Reading substitutions in a minibinder for ribosomal protein uS5

The target is uS5, a protein of the small subunit of the bacterial ribosome. Its binding site combines a stretch of beta sheet with neighbouring helices and loops, mixing nonpolar patches with charged side chains.

Target sequence: METQELFDQTVAIKRVAKVIKGGRRFKFSAVVVVGDGNGQVGVGIGKAGEIANAIRKATEKAKRSMEKINLFGTTIPHQSMGRQGASTVLLKPASKGTGVIACPTVAAVLTAAGIRDVLTKSLGSNTALNLARATLNGLKQLKDPEQVARNRNKNIEEVSPRLR

The binder has 68 residues and meets this site with two helices and adjoining loops.

Starting sequence: DDDDDDDNHTREELLEIMKDLLERQIKLASKKGMSPELQKQYNKNFLAYMKKYAKKLVKVIKREEEEQ

In silico complex, binder last:
């Protein structure tokens, strides 16, 4: 079996205005999202004096931080709310054909994870790093679809957010 | 929102960012496991970022012309 291909996407490049603790100076920071399109996704930040180096460092960190999440077909098995700093991202399952309804940063995370149908809403601060991490935190809370189905059958049939 | 329009990027920095976005998007198209549906999503994301940085580039160019 060949090495699995990873898809990366740069979601932010910013000039760093302040001197980093320890006296080092960084001119740029980059936030990168990496995923396999099939449930593994990571987010990383890198800082360097040149844009290309900042992106390379962010990509390496994103790859090292990849985590597997539970999907449900082209969507997610249940709604979830992820938080990071002042950012909150609400994730809701969506029917096939809906698409990824999200701002570009949140969409990059969801796309890298392989989600094709999802509704989202961001609340609070919208910095790219916080949005990306809040989205990932919401994805990490997703439960196994089989376990979700068993829980519904066990108690009440109800409150189904989707016909899937 | 940290995506304001007036980041302090130079013209050359914005061109470098846009070049990197394009190069990475081209590499994505050739990757094993890239489905047509996944490619559509990455194209949409790419266009959003490219449009953002193109707007910033136009602002920087106009600012440079005014400083003459």

All structures and binding outcomes here are computer predictions, with nothing measured. Each variant is made from, and compared with, the current lead, initially the starting design. Substitutions always refer to the binder.

Q: Binder Lys31, in a loop, hydrogen-bonds to the backbone of target Leu6 and rests against target Phe7. Does K31Y weaken or strengthen binding?

A: It weakens predicted binding. Tyrosine touches target Glu5 and Phe7 but loses the backbone hydrogen bond, which may help anchor this loop.

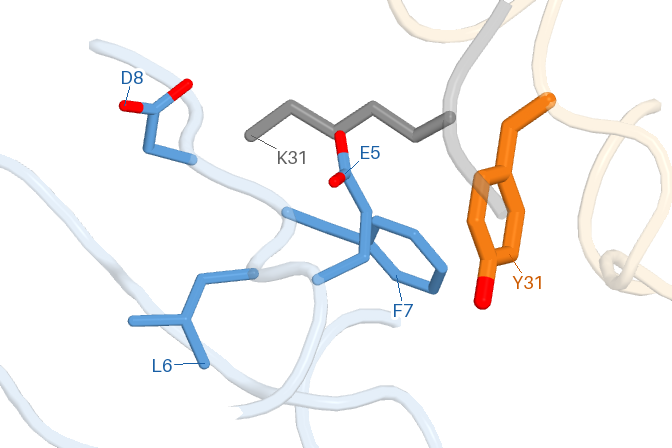
K31Y beside target Glu5, Leu6 and Phe7, with the old side chain gray, the new one orange and target residues blue. Throughout, dashed lines are the polar contacts of just the one model drawn; only those that persist from model to model count as bonds in the text.

Q: Binder Leu38, in the second helix, lies against target Phe7 and Thr111. How does L38F affect the favourability of binding?

A: Computed favourability goes down. Phenylalanine leaves those partners for target Gly37 and Arg116, suggesting that the ring is too bulky for leucine's niche.

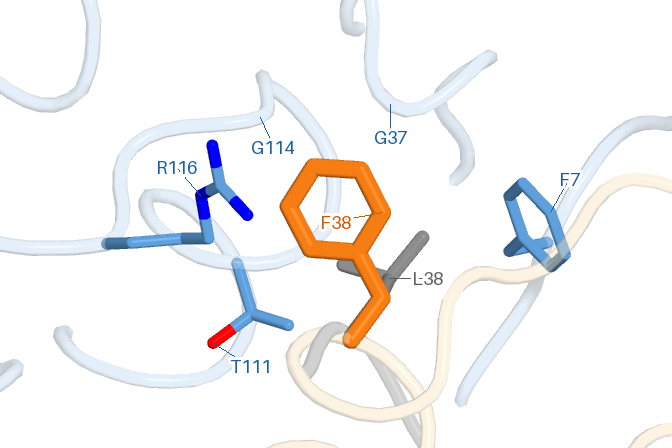
L38F with target Phe7, Gly37, Thr111 and Arg116.

Q: Binder Asn8, in the opening loop, hydrogen-bonds through its backbone to target Arg15. With N8Q, is binding increased, decreased or unchanged?

A: Essentially unchanged in the prediction, so the starting design remains the current lead. Glutamine only grazes Arg15, so that hydrogen bond seems to contribute little.

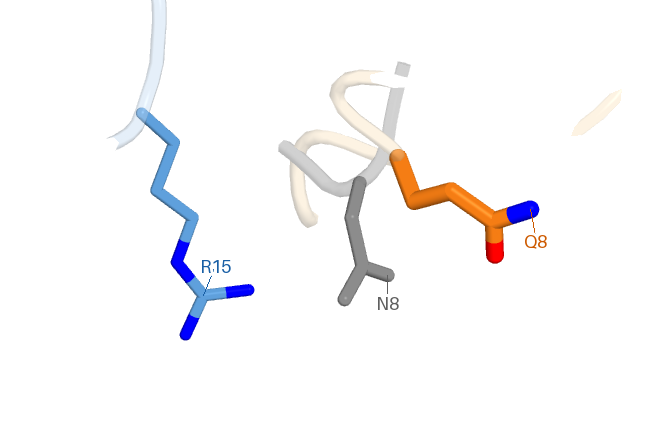
N8Q beside target Arg15.

Q: Binder Glu13, in the first helix, forms a salt bridge with target Arg15 and touches target Phe28. Would E13D be worth keeping?

A: Yes, predicted binding improves, and this variant becomes the current lead. Aspartate keeps the same partners, so the contacts do not explain the gain. A shorter side chain may give up less freedom in forming the bridge.

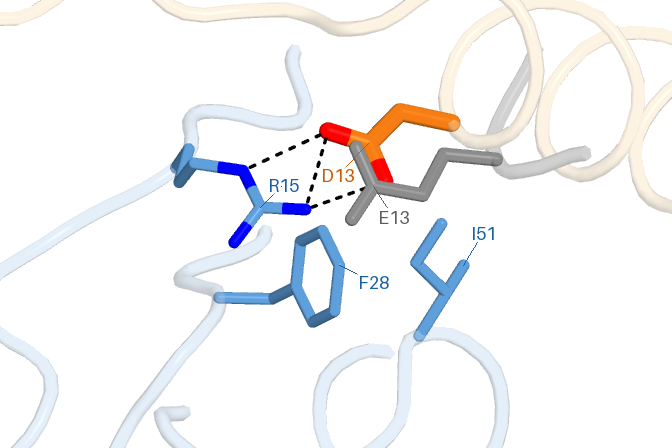
E13D with target Arg15, Phe28 and Ile51.

Q: In the binder's second helix, Glu37 forms a salt bridge with target Arg116, and Leu38 touches target Phe7. Should I expect E37A with L38Y to leave binding intact, or change it?

A: Expect a large change for the worse. Ala37 touches Arg116 without the bridge, while Tyr38 meets target Phe7, Thr111 and Ala112. Binder Tyr42 loses its packing against Thr111, and binder Asn45 its hydrogen bond there. The new ring may crowd these neighbours, although the two substitutions' effects cannot be separated.

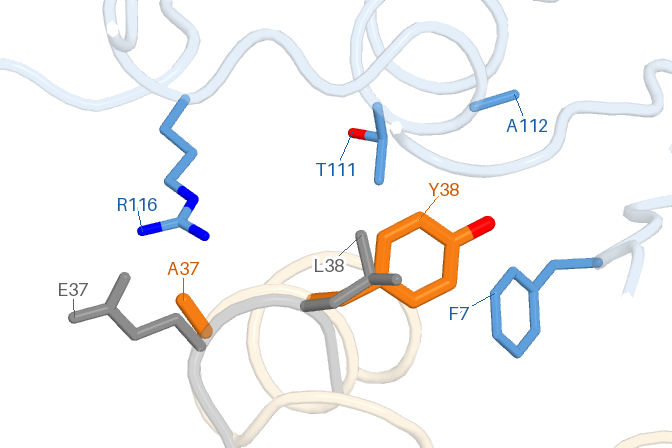
E37A and L38Y with target Phe7, Thr111, Ala112 and Arg116.

Q: Binder Asp20, in the first helix, sits against target Ile55. How would D20L change engagement with the target?

A: It strengthens modelled engagement and joins E13D in the current lead. Leucine spans Ile51, Ala52 and Ile55 on a target helix, a nonpolar patch that probably suits a hydrocarbon better than a charge. Nearby, binder Leu21 reaches target Thr10, and binder Arg24 hydrogen-bonds to target Thr59.

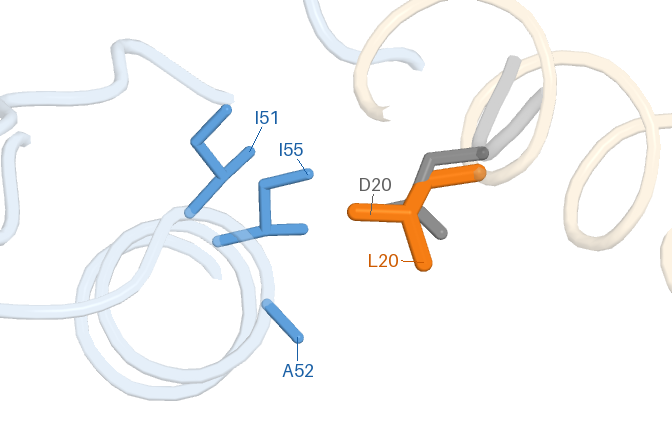
D20L with target Ile51, Ala52 and Ile55.

Q: Besides bonding to target Thr59, binder Arg24 forms a salt bridge with target Asp8 and touches target Ile55. Does R24F weaken or strengthen binding?

A: It weakens predicted binding. Phenylalanine retains only Ile55, and binder Leu20 loses its own contact with that residue. This first-helix position appears to need polar interactions that the ring cannot supply.

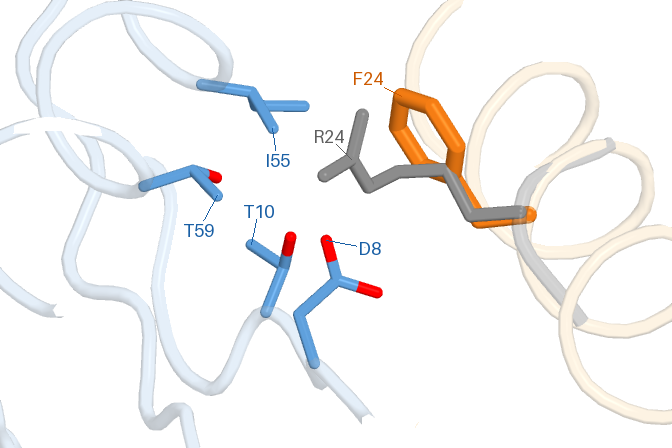
R24F with target Asp8, Ile55 and Thr59.

Q: Binder Asp5, in the opening loop, brushes target Lys14, while binder Glu37 pairs with target Arg116. How do D5A and E37K together affect the favourability of binding?

A: Computed favourability is about the same, and neither is kept. Ala5 has no lasting contact, and Lys37 touches Arg116 without a salt bridge. That bridge looks dispensable, which points tentatively to Tyr38 in the earlier double substitution.

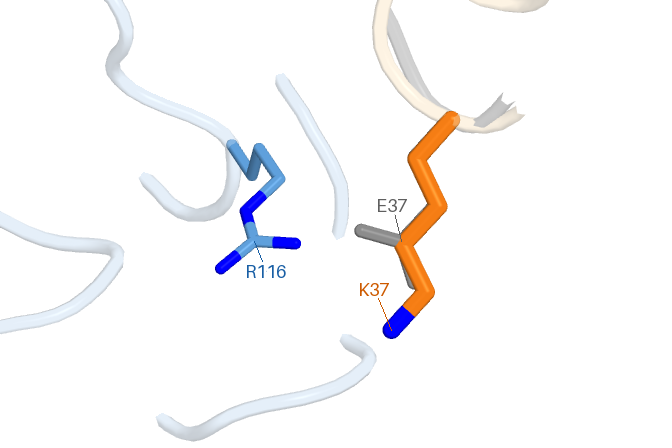
E37K beside target Arg116.

Q: Binder Asp1 has no stable contact. Binder Tyr49, in the second helix, touches target Val11 and Pro104 and hydrogen-bonds to target Pro104 and Thr105. With D1S and Y49I, is binding increased, decreased or unchanged?

A: Increased, as predicted for the pair, and both enter the current lead. Ile49 gives up those hydrogen bonds and settles against target Gln9 and Val11, while Ser1 skims target Thr127. Binder Tyr42 gains a backbone hydrogen bond to target Gln9, and binder Asp3 a salt bridge with target Lys14. A better fit against the strand is plausible, but neither substitution is tested alone.

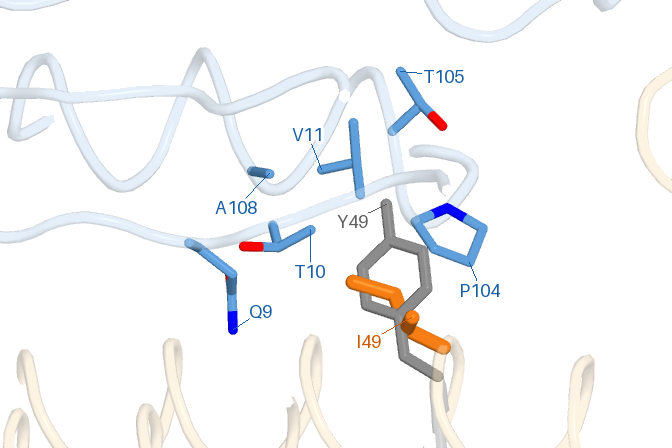
Y49I with target Gln9, Val11, Pro104 and Thr105.

Q: Binder Asp2, in the opening loop, touches target Asn126. Would D2F be worth adopting?

A: Not especially; predicted binding barely changes. The ring only grazes target Ser125 and Thr127, apparently finding no pocket. Binder Asp3 loses its salt bridge at no evident cost.

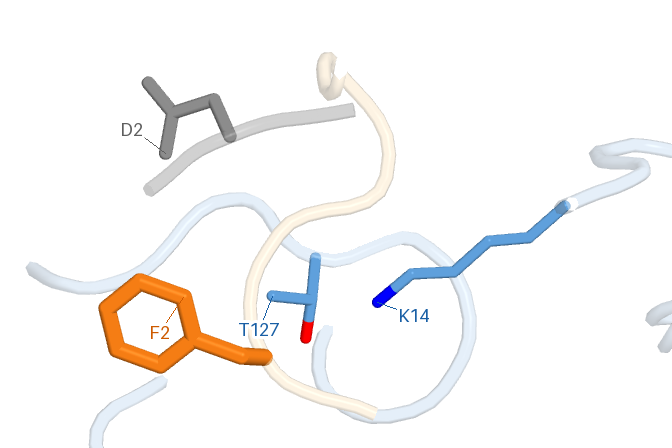
D2F with target Lys14 and Thr127, the old binder overlaid on the new pose.

Q: Binder Asp3 pairs with target Lys14 and touches target Thr127, while binder Leu38 meets target Phe7. Should I expect D3L with L38D to leave binding intact, or change it?

A: Expect it to stay intact, with neither carried forward. Leu3 has no steady partner, and Asp38 trades Phe7 for a salt bridge with target Arg116. Position 38 may tolerate a small charged group better than a ring, though the two substitutions could offset each other.

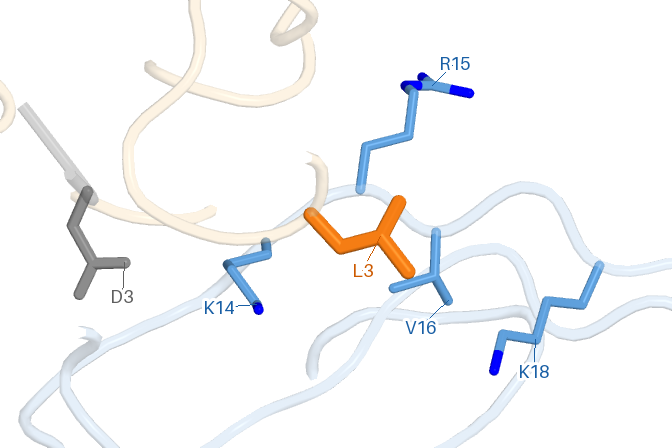
D3L with target Lys14, Arg15, Val16 and Lys18, the old binder overlaid on the new pose.

Q: Binder Met34, in the loop between the helices, leans on target Phe7. How would M34L change engagement?

A: It leaves modelled engagement about the same. Leucine also meets Phe7, so either nonpolar side chain seems adequate, although binder Leu38 shifts from Phe7 to target Gly114 and Arg116.

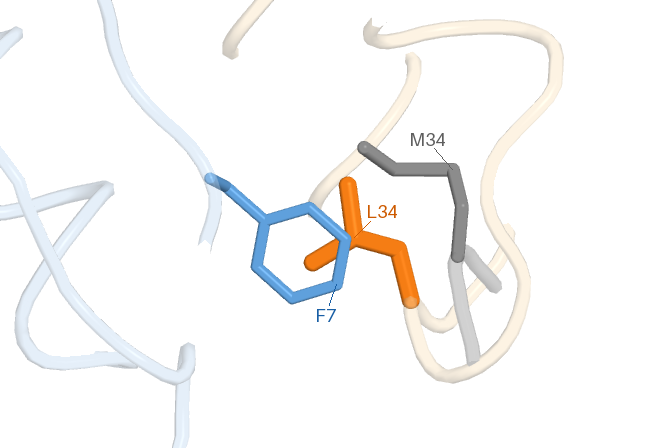
M34L beside target Phe7.

Q: Binder Ile17, in the first helix, nestles against target Ile13 and Ile51. Does I17V weaken or strengthen binding?

A: Neither; predicted binding is steady. Valine reaches both partners, suggesting that isoleucine's extra carbon adds little.

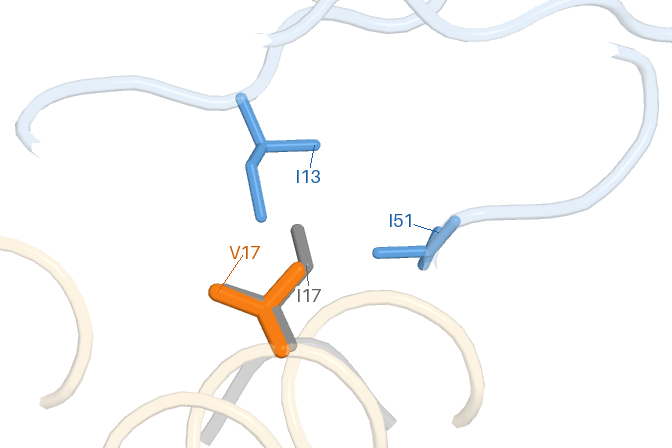
I17V with target Ile13 and Ile51.

Q: Binder Asn8 lies against target Arg15 and bonds to it through its own backbone. How does N8E affect the favourability of binding?

A: Computed favourability is essentially unaffected. Glutamate retains the backbone bond but forms no salt bridge with Arg15, which may be why the added charge brings no gain.

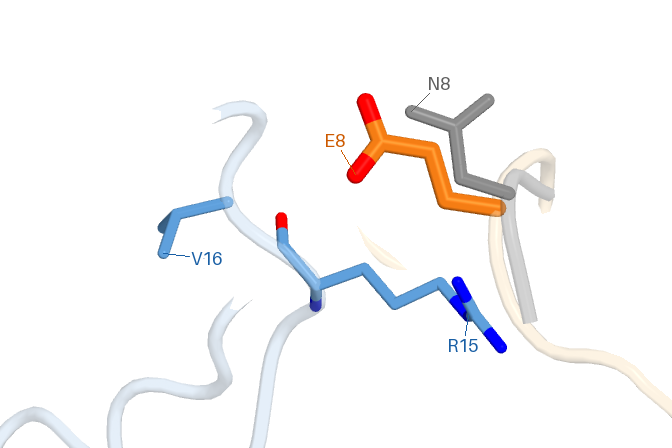
N8E with target Arg15 and Val16.

Q: Binder Asp2 rests against target Asn126. With D2E, is binding increased, decreased or unchanged?

A: Predicted binding is about unchanged. Glutamate only brushes Asn126, while the binder's Asp3 salt bridge and Asn8 backbone bond disappear, suggesting that this loop contributes little.

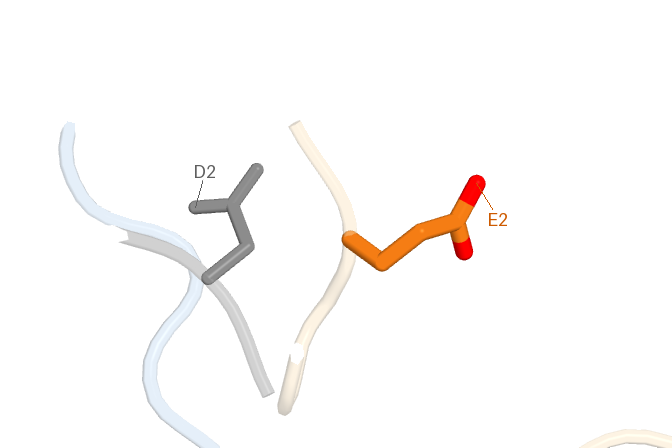
D2E, with the old binder overlaid on the new pose and no target residue near enough to draw.

Q: Binder Lys32, between the helices, touches target Glu5. Would K32R be worth keeping?

A: Not especially; modelled binding hardly moves. Arginine preserves the charge and the Glu5 contact without forming a salt bridge, so the two seem interchangeable.

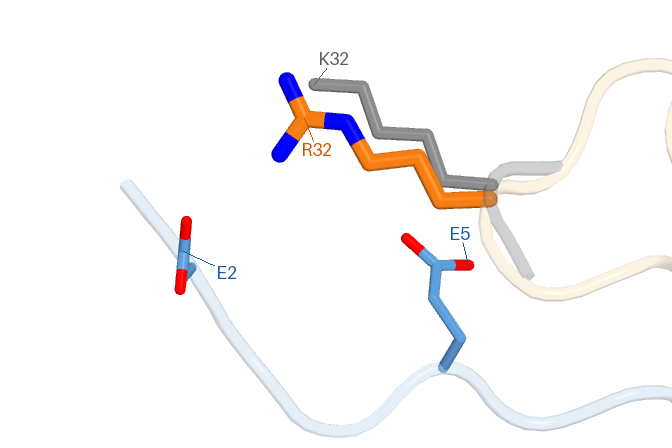
K32R with target Glu2 and Glu5.

The best design overall carries D1S, E13D, D20L and Y49I. Its predicted binding is far better than the starting design's, and its interface is modelled with confidence.

Final sequence: SDDDDDDNHTREDLLEIMKLLLERQIKLASKKGMSPELQKQYNKNFLAIMKKYAKKLVKVIKREEEEQ

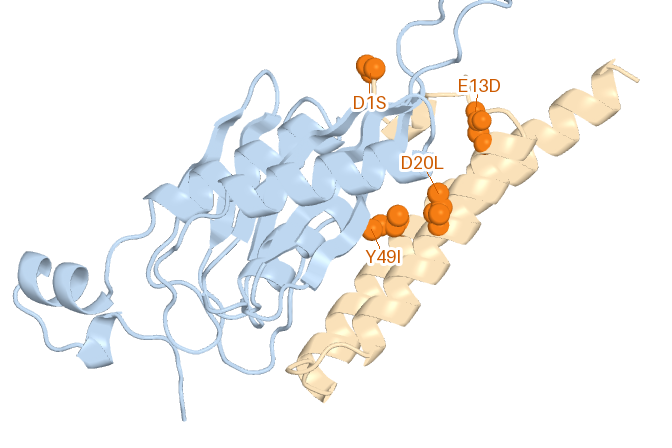
The final complex, with the target pale blue, the binder pale orange and side chains that differ from the start as orange spheres.

Along the binder's first helix, the predictions favour a short acid at 13 facing target Arg15, branched nonpolar residues at 17 and 20 covering target Ile13, Ile51 and Ile55, and arginine at 24 pairing with target Asp8. In the connecting loop, they favour lysine at 31 for its bond to the target backbone, and accept methionine or leucine at 34 against target Phe7.

On the second helix, the favoured design keeps Tyr42 and Asn45 against target Gln9 and Thr111, and places isoleucine at 49 against target Val11, a choice supported only together with D1S. The predictions argue against the aromatic rings tried at binder positions 24, 31 and 38, and show little return from substitutions confined to the opening loop.